Nanobody replacements against a Flavobacteriales cyclic nucleotide-binding domain-containing protein

The target is a cyclic nucleotide-binding domain-containing protein from Flavobacteriales.

Target sequence: MSEIFKRYFQNALPGLTEEKFSLILEKSTLIRLQRKEVICRQGDICTSKIFVSKGLLRNYSTSEDGNEHILQFVNEMSWTTDPESFYNNTSSKLTIEALEPSEIFAFNLNDFNQLRDEIPTLSIFIEELLTRKSMEINNRLLVNISSTPEDKYLHFVKNHPDLLSRVPLHMIASYLGMSRETLSRVRRQILKTV

Starting nanobody, numbered sequentially along the chain: DVQLVESGGGLVQAGGSLRLSCAASGFTFEIIRLYWGRQAPGKGREWVSGISWRGGKTAYAKSVKGRFTISRDNAKNTLYLQMNNLKPEDTALYYCARQNPSRPNKWYWGQGTQVTVSS

This is the structural model for those sequences.
Amino acid sequence: MSEIFKRYFQNALPGLTEEKFSLILEKSTLIRLQRKEVICRQGDICTSKIFVSKGLLRNYSTSEDGNEHILQFVNEMSWTTDPESFYNNTSSKLTIEALEPSEIFAFNLNDFNQLRDEIPTLSIFIEELLTRKSMEINNRLLVNISSTPEDKYLHFVKNHPDLLSRVPLHMIASYLGMSRETLSRVRRQILKTV
Amino acid sequence: DVQLVESGGGLVQAGGSLRLSCAASGFTFEIIRLYWGRQAPGKGREWVSGISWRGGKTAYAKSVKGRFTISRDNAKNTLYLQMNNLKPEDTALYYCARQNPSRPNKWYWGQGTQVTVSS
Repeated sequence: MSEIFKRYFQNALPGLTEEKFSLILEKSTLIRLQRKEVICRQGDICTSKIFVSKGLLRNYSTSEDGNEHILQFVNEMSWTTDPESFYNNTSSKLTIEALEPSEIFAFNLNDFNQLRDEIPTLSIFIEELLTRKSMEINNRLLVNISSTPEDKYLHFVKNHPDLLSRVPLHMIASYLGMSRETLSRVRRQILKTV
Repeated sequence: DVQLVESGGGLVQAGGSLRLSCAASGFTFEIIRLYWGRQAPGKGREWVSGISWRGGKTAYAKSVKGRFTISRDNAKNTLYLQMNNLKPEDTALYYCARQNPSRPNKWYWGQGTQVTVSS
């Protein structure tokens, strides 16, 4: 049992009893992933809501020409899924892949809904997480539309300082919507001024 | 700097009512869930009630469900706890709590307001 998983819920859910934590654990499935292993493949139905207790995942879409477009990096103590696929039981638009050896806890939809019903503080917490995710997505869209490559890079470093050493440069460039060459130039310019 | 200031406590007879307030001060509207907790003399902390940021979802400890009502006024950054049919066992220091939005595993608590219920 991951101590990180237990502490996460104990910290997030005031008054969480051992009995209610045991129910959360019982409804979850611990999965260990090696680098490059996939938990949800584009085209399949994504049946899991995923909590990362150790490691690093990415979500990406592969276009017709074979190019990968990275939507999200998912580090420790973070959640991910393809919401359209997970909630509507439709074909996923995303592949979810481990970038390093990872431990995740997976929940199917029925079990996740049962937990929210039985633990009202969990339902309150999930509403907050979804709202914060919506705000994050809107801000990221604004940055993509209106910011210079330099500002995109600075925003990334400020918000994701641990990812610079964990993620290849070409993936960061994809995430920021710029070429690898542009990102390399921007990094050199910023390092020179600092 | 975020601060939480509770008020509205006092001495009340059993069966009576009190309304507690928690004023949040510091920077701005944040999307936050809020809680009331309490600590009786010689006992550990006990959560009492929680509310989502829009107020649409609430939760109550079994010992207070049906007697206490949590609410919030986001325009005033104020959290409320209406306590009805108070019992001597409700005697405690009542405090509000919120998660730190910049450090999500950290919680802020207020100093608390004393509620004493006489028989």

All structures and binding changes described here are computed predictions, not experimental observations.

The first mutant, Y35P in CDR1, is expected to be a much weaker binder than the starting nanobody. Tyr35 rests against Pro14 in a target loop, and with proline in its place the complex cannot be modelled reliably. Proline removes both the aromatic ring and a backbone hydrogen-bond donor, so it may disturb the nanobody's fold as well as this contact. The starting design remains the parent sequence, on which the next mutant is built.

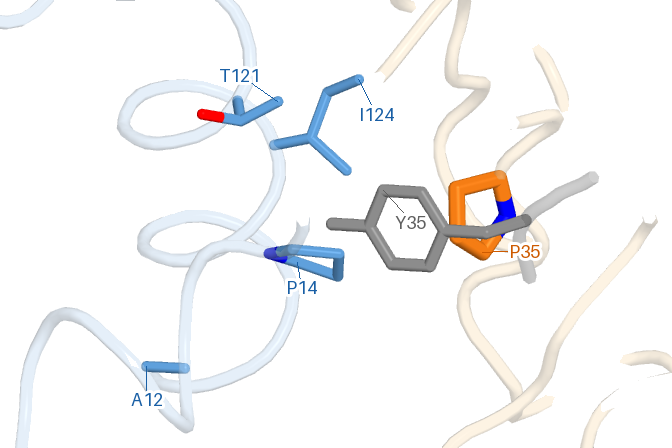
Y35P near target Ala12, Pro14, Thr121 and Ile124, with the old side chain in gray, the new one in orange and target residues in blue. Each close-up shows one of several predicted models, with close polar atoms joined by dashes; the discussion ignores those that don't recur across predictions.

With R103P in CDR3, predicted binding is greatly improved. Arg103 has no consistent partner, whereas Pro103 lies against target Met77. Nearby, binder Pro101 gains contacts with target Phe125 and Glu128, and binder Pro104 with target Tyr8, although binder Arg33 loses its hydrogen bond to the backbone of target Ala12. Proline restricts the backbone and probably favors a loop shape that fits this largely hydrophobic patch. R103P enters the parent sequence.

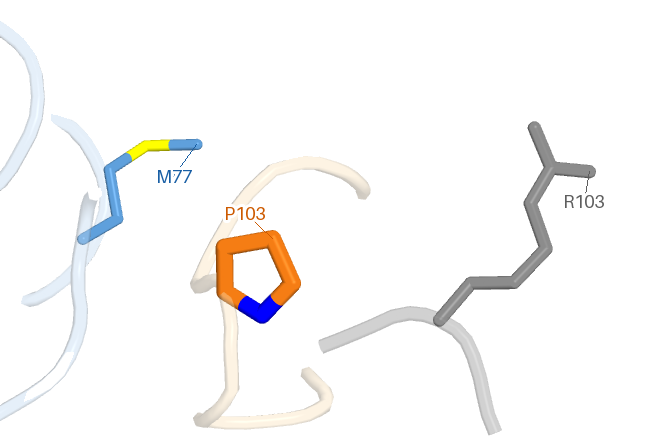
R103P beside target Met77, with the old binder superimposed on the new pose.

R54S in CDR2 is expected to help. Arg54 only grazes target Glu127, despite their opposite charges, while Ser54 hydrogen-bonds to it through both side chain and backbone. A short polar residue may fit beside this target helix better than a long, flexible arginine. The parent sequence now carries R54S and R103P.

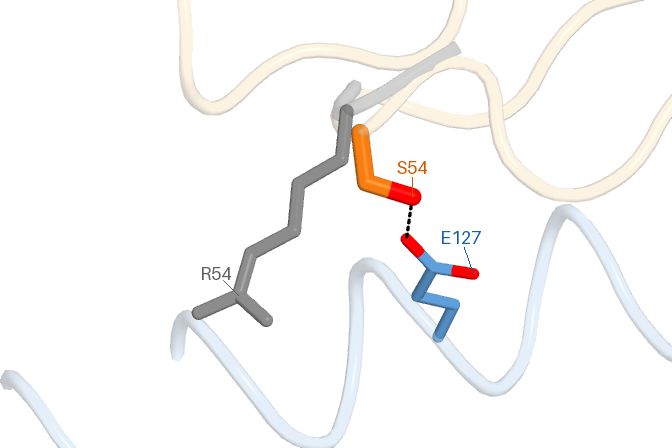
R54S beside target Glu127.

Combining A59S in CDR2 with W107M in CDR3 is expected to hurt badly. Both positions keep their target partners, Pro120 and Pro14 respectively, but binder Trp53 and the Ser54 backbone lose hydrogen bonds to target Glu127, and binder Ile31 shifts from target Thr131 to Arg132. Methionine may cover a proline less well than a flat tryptophan ring, and serine adds polarity to a nonpolar contact. Their effects cannot be separated, and neither is kept.

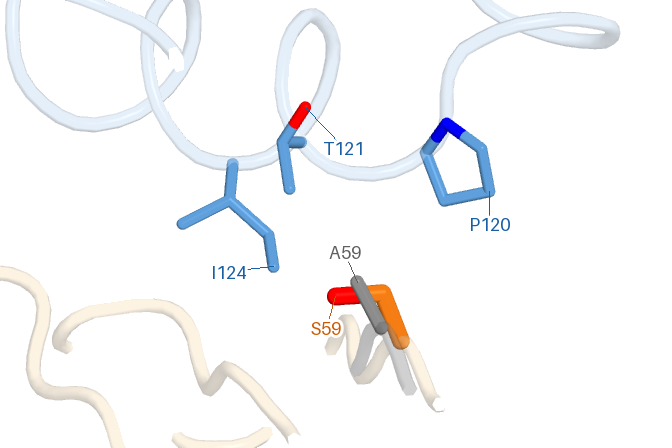
A59S near target Pro120, Thr121 and Ile124.

I32N in CDR1 together with K57R in CDR2 leaves predicted binding essentially unchanged. Asn32 hydrogen-bonds to target Arg132, which Ile32 hardly reaches. Arg57 adds a hydrogen bond to target Ser123 and a salt bridge to Glu127, but like lysine it sits near the positive target Arg116. Meanwhile, binder Ile31 leaves target Thr131, and the Ser54 backbone loses its bond to target Glu127. The gains and losses may cancel, and the parent sequence stays as it is.

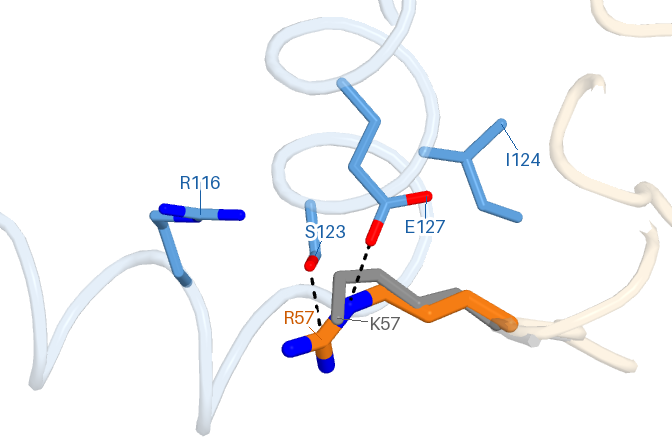
K57R among target Arg116, Ser123, Ile124 and Glu127.

The Y35M mutant is expected to be a weaker binder and is set aside. Methionine still touches target Pro14, and binder Arg33 regains its bond to target Ala12, but the bond from the Ser54 backbone to target Glu127 disappears. Aromatic rings stack well on proline, which may be why a flexible hydrophobic chain does not stand in for tyrosine.

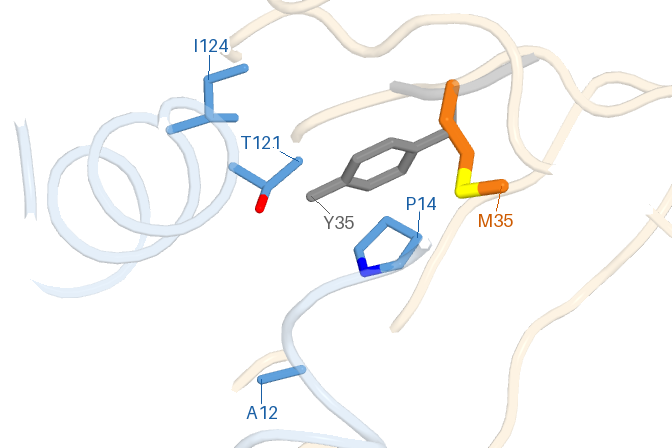
Y35M near target Ala12, Pro14, Thr121 and Ile124.

For I32E with S54G, predicted binding is reduced. Glu32 turns a marginal contact with target Arg132 into a salt bridge. Gly54, however, gives up serine's hydrogen bonds to target Glu127, and binder Ser52 and Trp53 lose theirs too. The looser hold of CDR2 plausibly outweighs the new charge pair, though either replacement could contribute. Both are dropped.

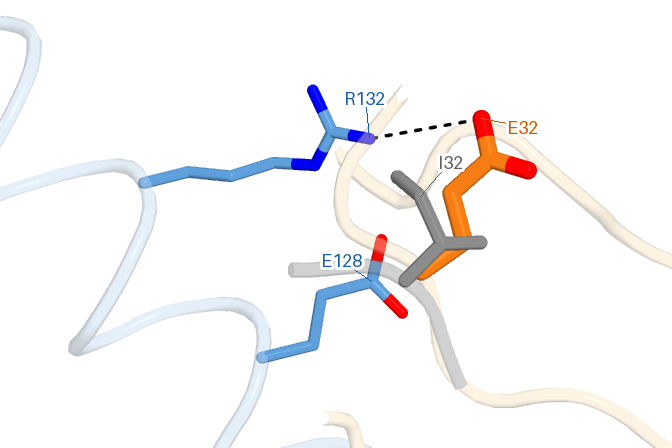
I32E beside target Glu128 and Arg132.

The CDR2 pair S54D and T58S is expected to make little difference and is not adopted. Ser58, like threonine, only skims target Pro120 and Ile124. Asp54 has no stable contact, perhaps because target Glu127 repels it, and binder Ser52 and Trp53 lose their hydrogen bonds to that glutamate while Lys57 settles against it. The contacts do not explain why these losses cost so little. They caution against crediting the benefit of R54S wholly to hydrogen bonds, since removing arginine may also matter.

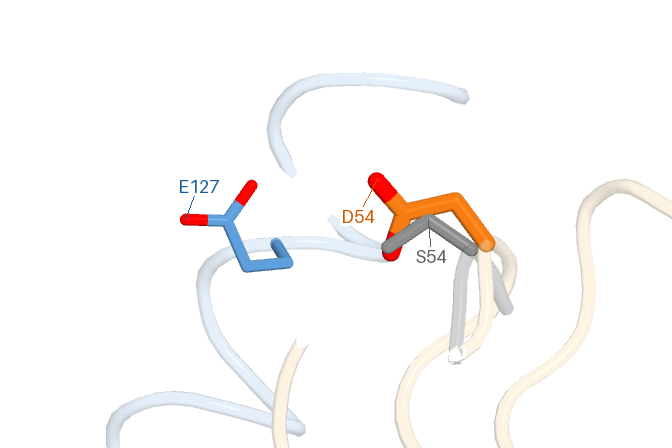
S54D beside target Glu127.

R33Y in CDR1 sharply reduces predicted binding. Arg33 lies across target Ile124 and Phe125 and holds Glu128 through a salt bridge and a backbone hydrogen bond. Tyrosine keeps the hydrophobic contacts and reaches target Pro14, but loses both links to Glu128. New contacts elsewhere, including a bond from the binder's Trp53 backbone to that glutamate, do not compensate. The site appears to need arginine's combination of a long nonpolar stem and a positive tip, and Arg33 stays.

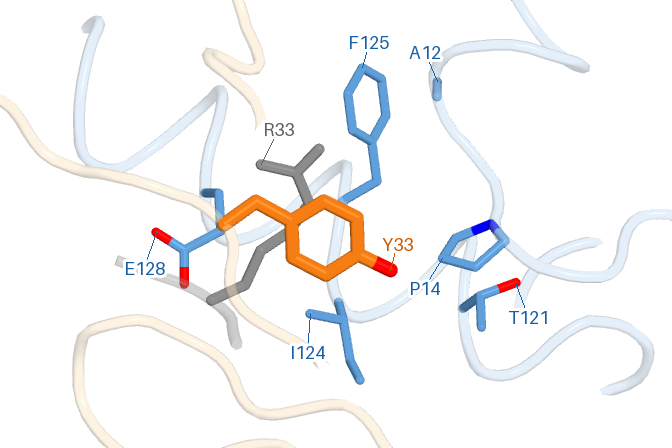
R33Y among target Ala12, Pro14, Thr121, Ile124, Phe125 and Glu128.

With S52T in CDR2, the nanobody is expected to be a much weaker binder. Threonine still touches target Ile124 and Glu127 but lacks serine's hydrogen bond to the latter. Binder Trp53 also loses its bond to that glutamate, and framework Trp47 leaves target Gly15, although hydrogen bonds form elsewhere. The extra methyl group probably crowds a close fit and turns the hydroxyl away. Ser52 is retained.

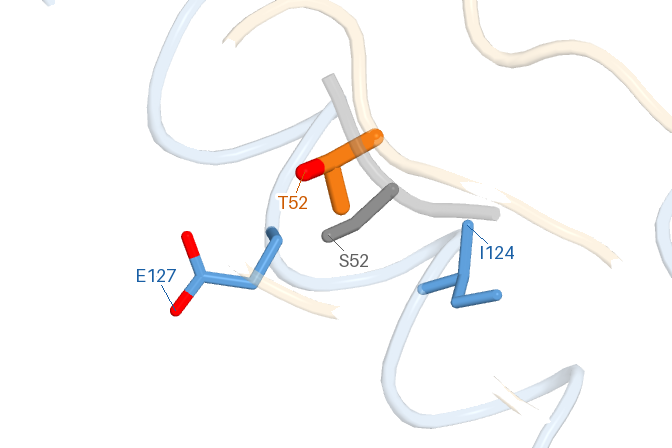
S52T beside target Ile124 and Glu127.

P103F is expected to hurt. Phenylalanine does not take over proline's contact with target Met77 or find another lasting partner, and binder Pro101 pulls away from target Glu128 and Arg132. This supports the inference that Pro103 works through loop shape more than hydrophobicity, and it remains in the parent sequence.

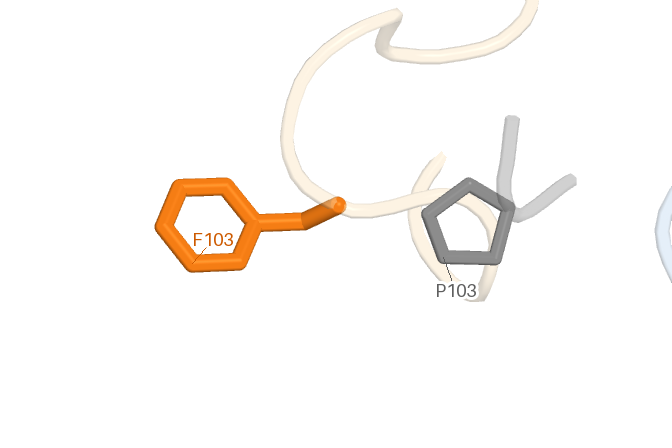
P103F with the old binder superimposed on the new pose and no target residue near enough to be drawn.

Predicted binding is reduced by G50P, at the start of CDR2. Proline makes fuller contact with target Ile124 than glycine does, but binder Trp47 loses target Gly15 and Thr121, and binder Trp53 loses its bond to target Glu127. Filling this space, or constraining the backbone here, seems to displace useful neighbors. The replacement is discarded.

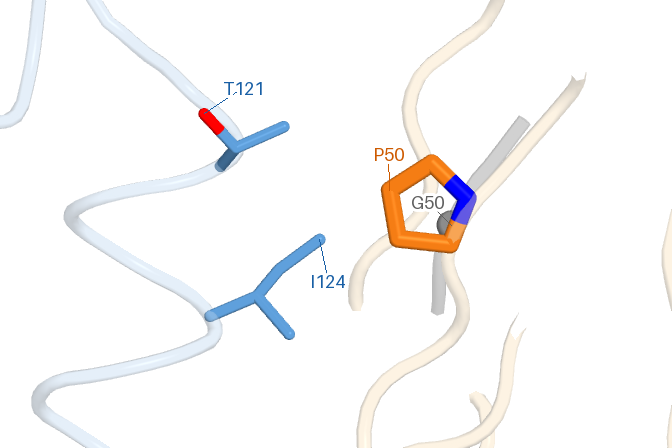
G50P near target Thr121 and Ile124.

The mutant carrying W53L in CDR2 and P101M in CDR3 is expected to be a stronger binder. Leu53 exchanges tryptophan's hydrogen bonds to target Glu127 and Thr131 for packing across Glu127, Glu128 and Thr131. Met101 meets the same target residues as proline, namely Phe125, Glu128, Leu129 and Arg132, while binder Pro104 loses contact with target Asn11. The new nonpolar side chains may mold better to the helix surface, but neither can be credited alone. Both join R54S and R103P in the parent sequence.

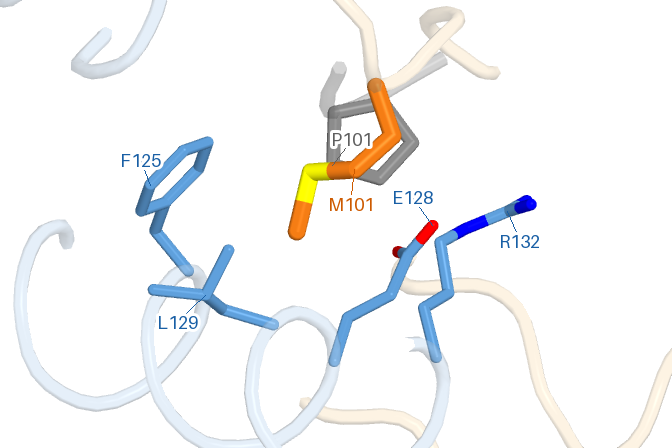
P101M among target Phe125, Glu128, Leu129 and Arg132.

After I32Y, predicted binding is about the same. Tyrosine leans on target Arg132 more fully than isoleucine, and the binder's Ile31 backbone gains a hydrogen bond to that arginine. CDR3, however, trades contacts with target Met77 and Tyr8 for contacts with Asn11. The interface seems to be rearranged without net benefit, so Ile32 stays.

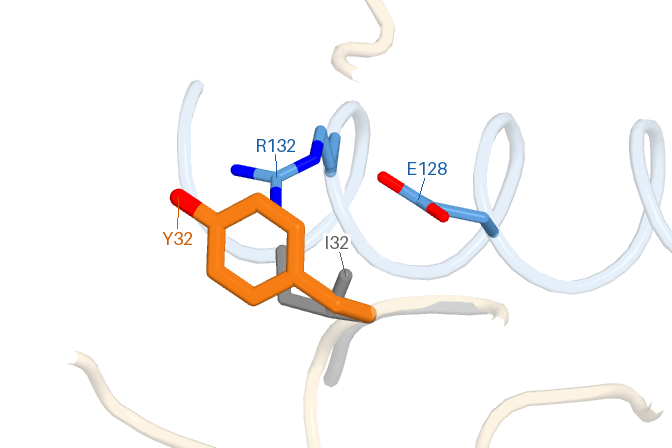
I32Y beside target Glu128 and Arg132.

G50W in CDR2 with R98Q in CDR3 is expected to hurt severely. In the parent sequence, Gly50 sits just within reach of target Ile124, and Arg98 lies near the like-charged target Arg132. The mutant yields no trustworthy bound arrangement, so its contacts cannot be read. Tryptophan may be too bulky for the site, overwhelming any relief of repulsion, but Arg98 could also support its own loop. Neither replacement is carried forward.

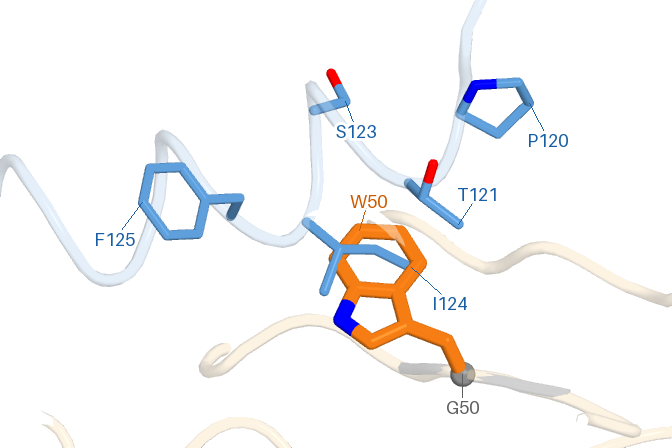
G50W with the mutant superimposed on the parent sequence's pose, near target Pro120, Thr121, Ser123, Ile124 and Phe125.

Making M101V and P104Q together in CDR3 is expected to give a weaker binder. Valine keeps methionine's contacts with target Glu128 and Arg132 but no longer reaches Phe125 or Leu129. Pro104 nestles against target Tyr8, Ala12 and Phe125, whereas glutamine finds no regular partner. Both replacements withdraw hydrophobic contact, the likely cause of the decline, though their shares are unknown. The parent sequence is kept.

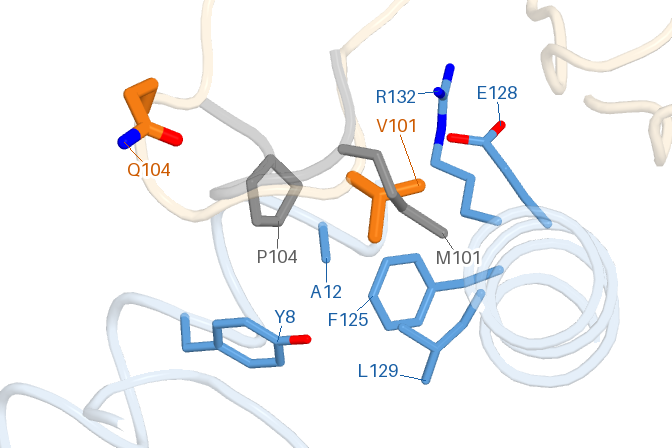
M101V and P104Q near target Tyr8, Ala12, Phe125, Glu128, Leu129 and Arg132.

A59M reduces predicted binding and is not retained. Alanine fits against target Pro120 and Thr121, while methionine touches Pro120 and Ile124. As with G50P, binder Trp47 loses target Gly15 and Thr121, which suggests that added bulk in this region unsettles the framework contact.

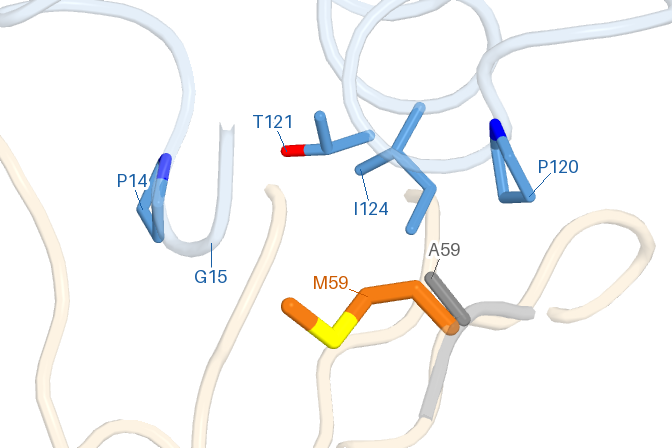
A59M near target Pro14, Gly15, Pro120, Thr121 and Ile124.

With I51V in CDR2, predicted binding is effectively unchanged. Either residue only brushes target Ile124, so shortening the side chain probably alters little at the interface. Ile51 stays.

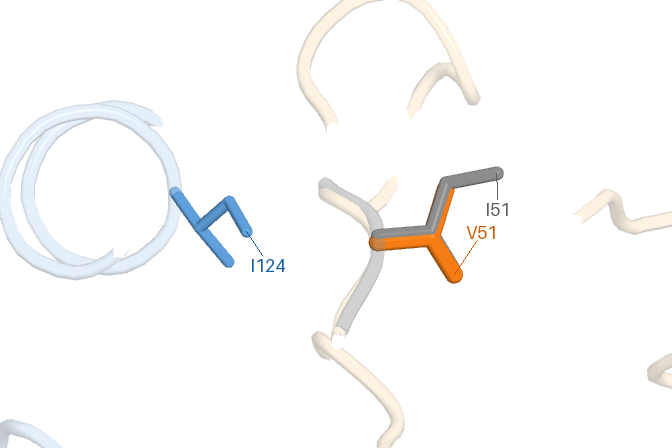
I51V near target Ile124.

The best design overall carries W53L, R54S, P101M and R103P. Its interface is modelled with confidence, and it is expected to be a much stronger binder than the starting nanobody.

Final sequence: DVQLVESGGGLVQAGGSLRLSCAASGFTFEIIRLYWGRQAPGKGREWVSGISLSGGKTAYAKSVKGRFTISRDNAKNTLYLQMNNLKPEDTALYYCARQNMSPPNKWYWGQGTQVTVSS

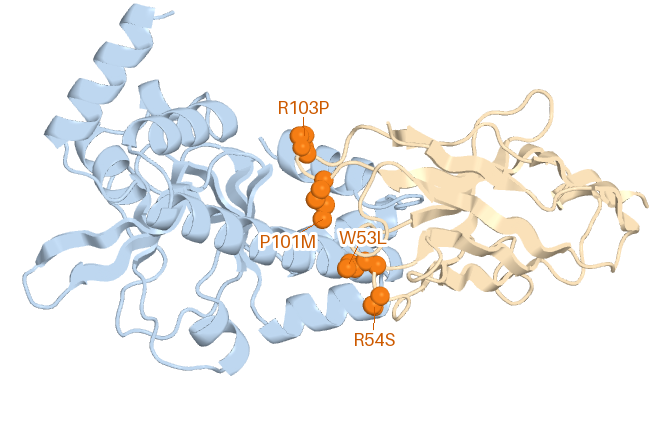
The whole final complex, with the target in pale blue, the binder in pale orange and the side chains that differ from the start as orange spheres.

Against this target, the predictions favor a binder that engages Glu127 and Glu128 while covering the nonpolar surface beside them. On the binder, that means arginine at 33 to pair with target Glu128, serine at 52 to hydrogen-bond to target Glu127, and a short polar residue such as serine at 54. In CDR3 they favor proline at 103 against target Met77 and, on the evidence of paired replacements, proline at 104 against target Tyr8, Ala12 and Phe125. A long nonpolar methionine at 101, reaching target Phe125 and Leu129, is favored together with leucine at 53. The binder's aromatic Tyr35, Trp47 and Trp107 are best kept around target Pro14, with small residues at 50 and 59.

The predictions disfavor added bulk at binder positions 50, 52 and 59, loss of the charge at 33 or the ring at 35, and replacements that pull CDR3 off its hydrophobic patch. Extra polar contacts from positions 32 and 57 bring no predicted gain in the combinations tried, so any new hydrogen bond or salt bridge should be weighed against the contacts lost around it.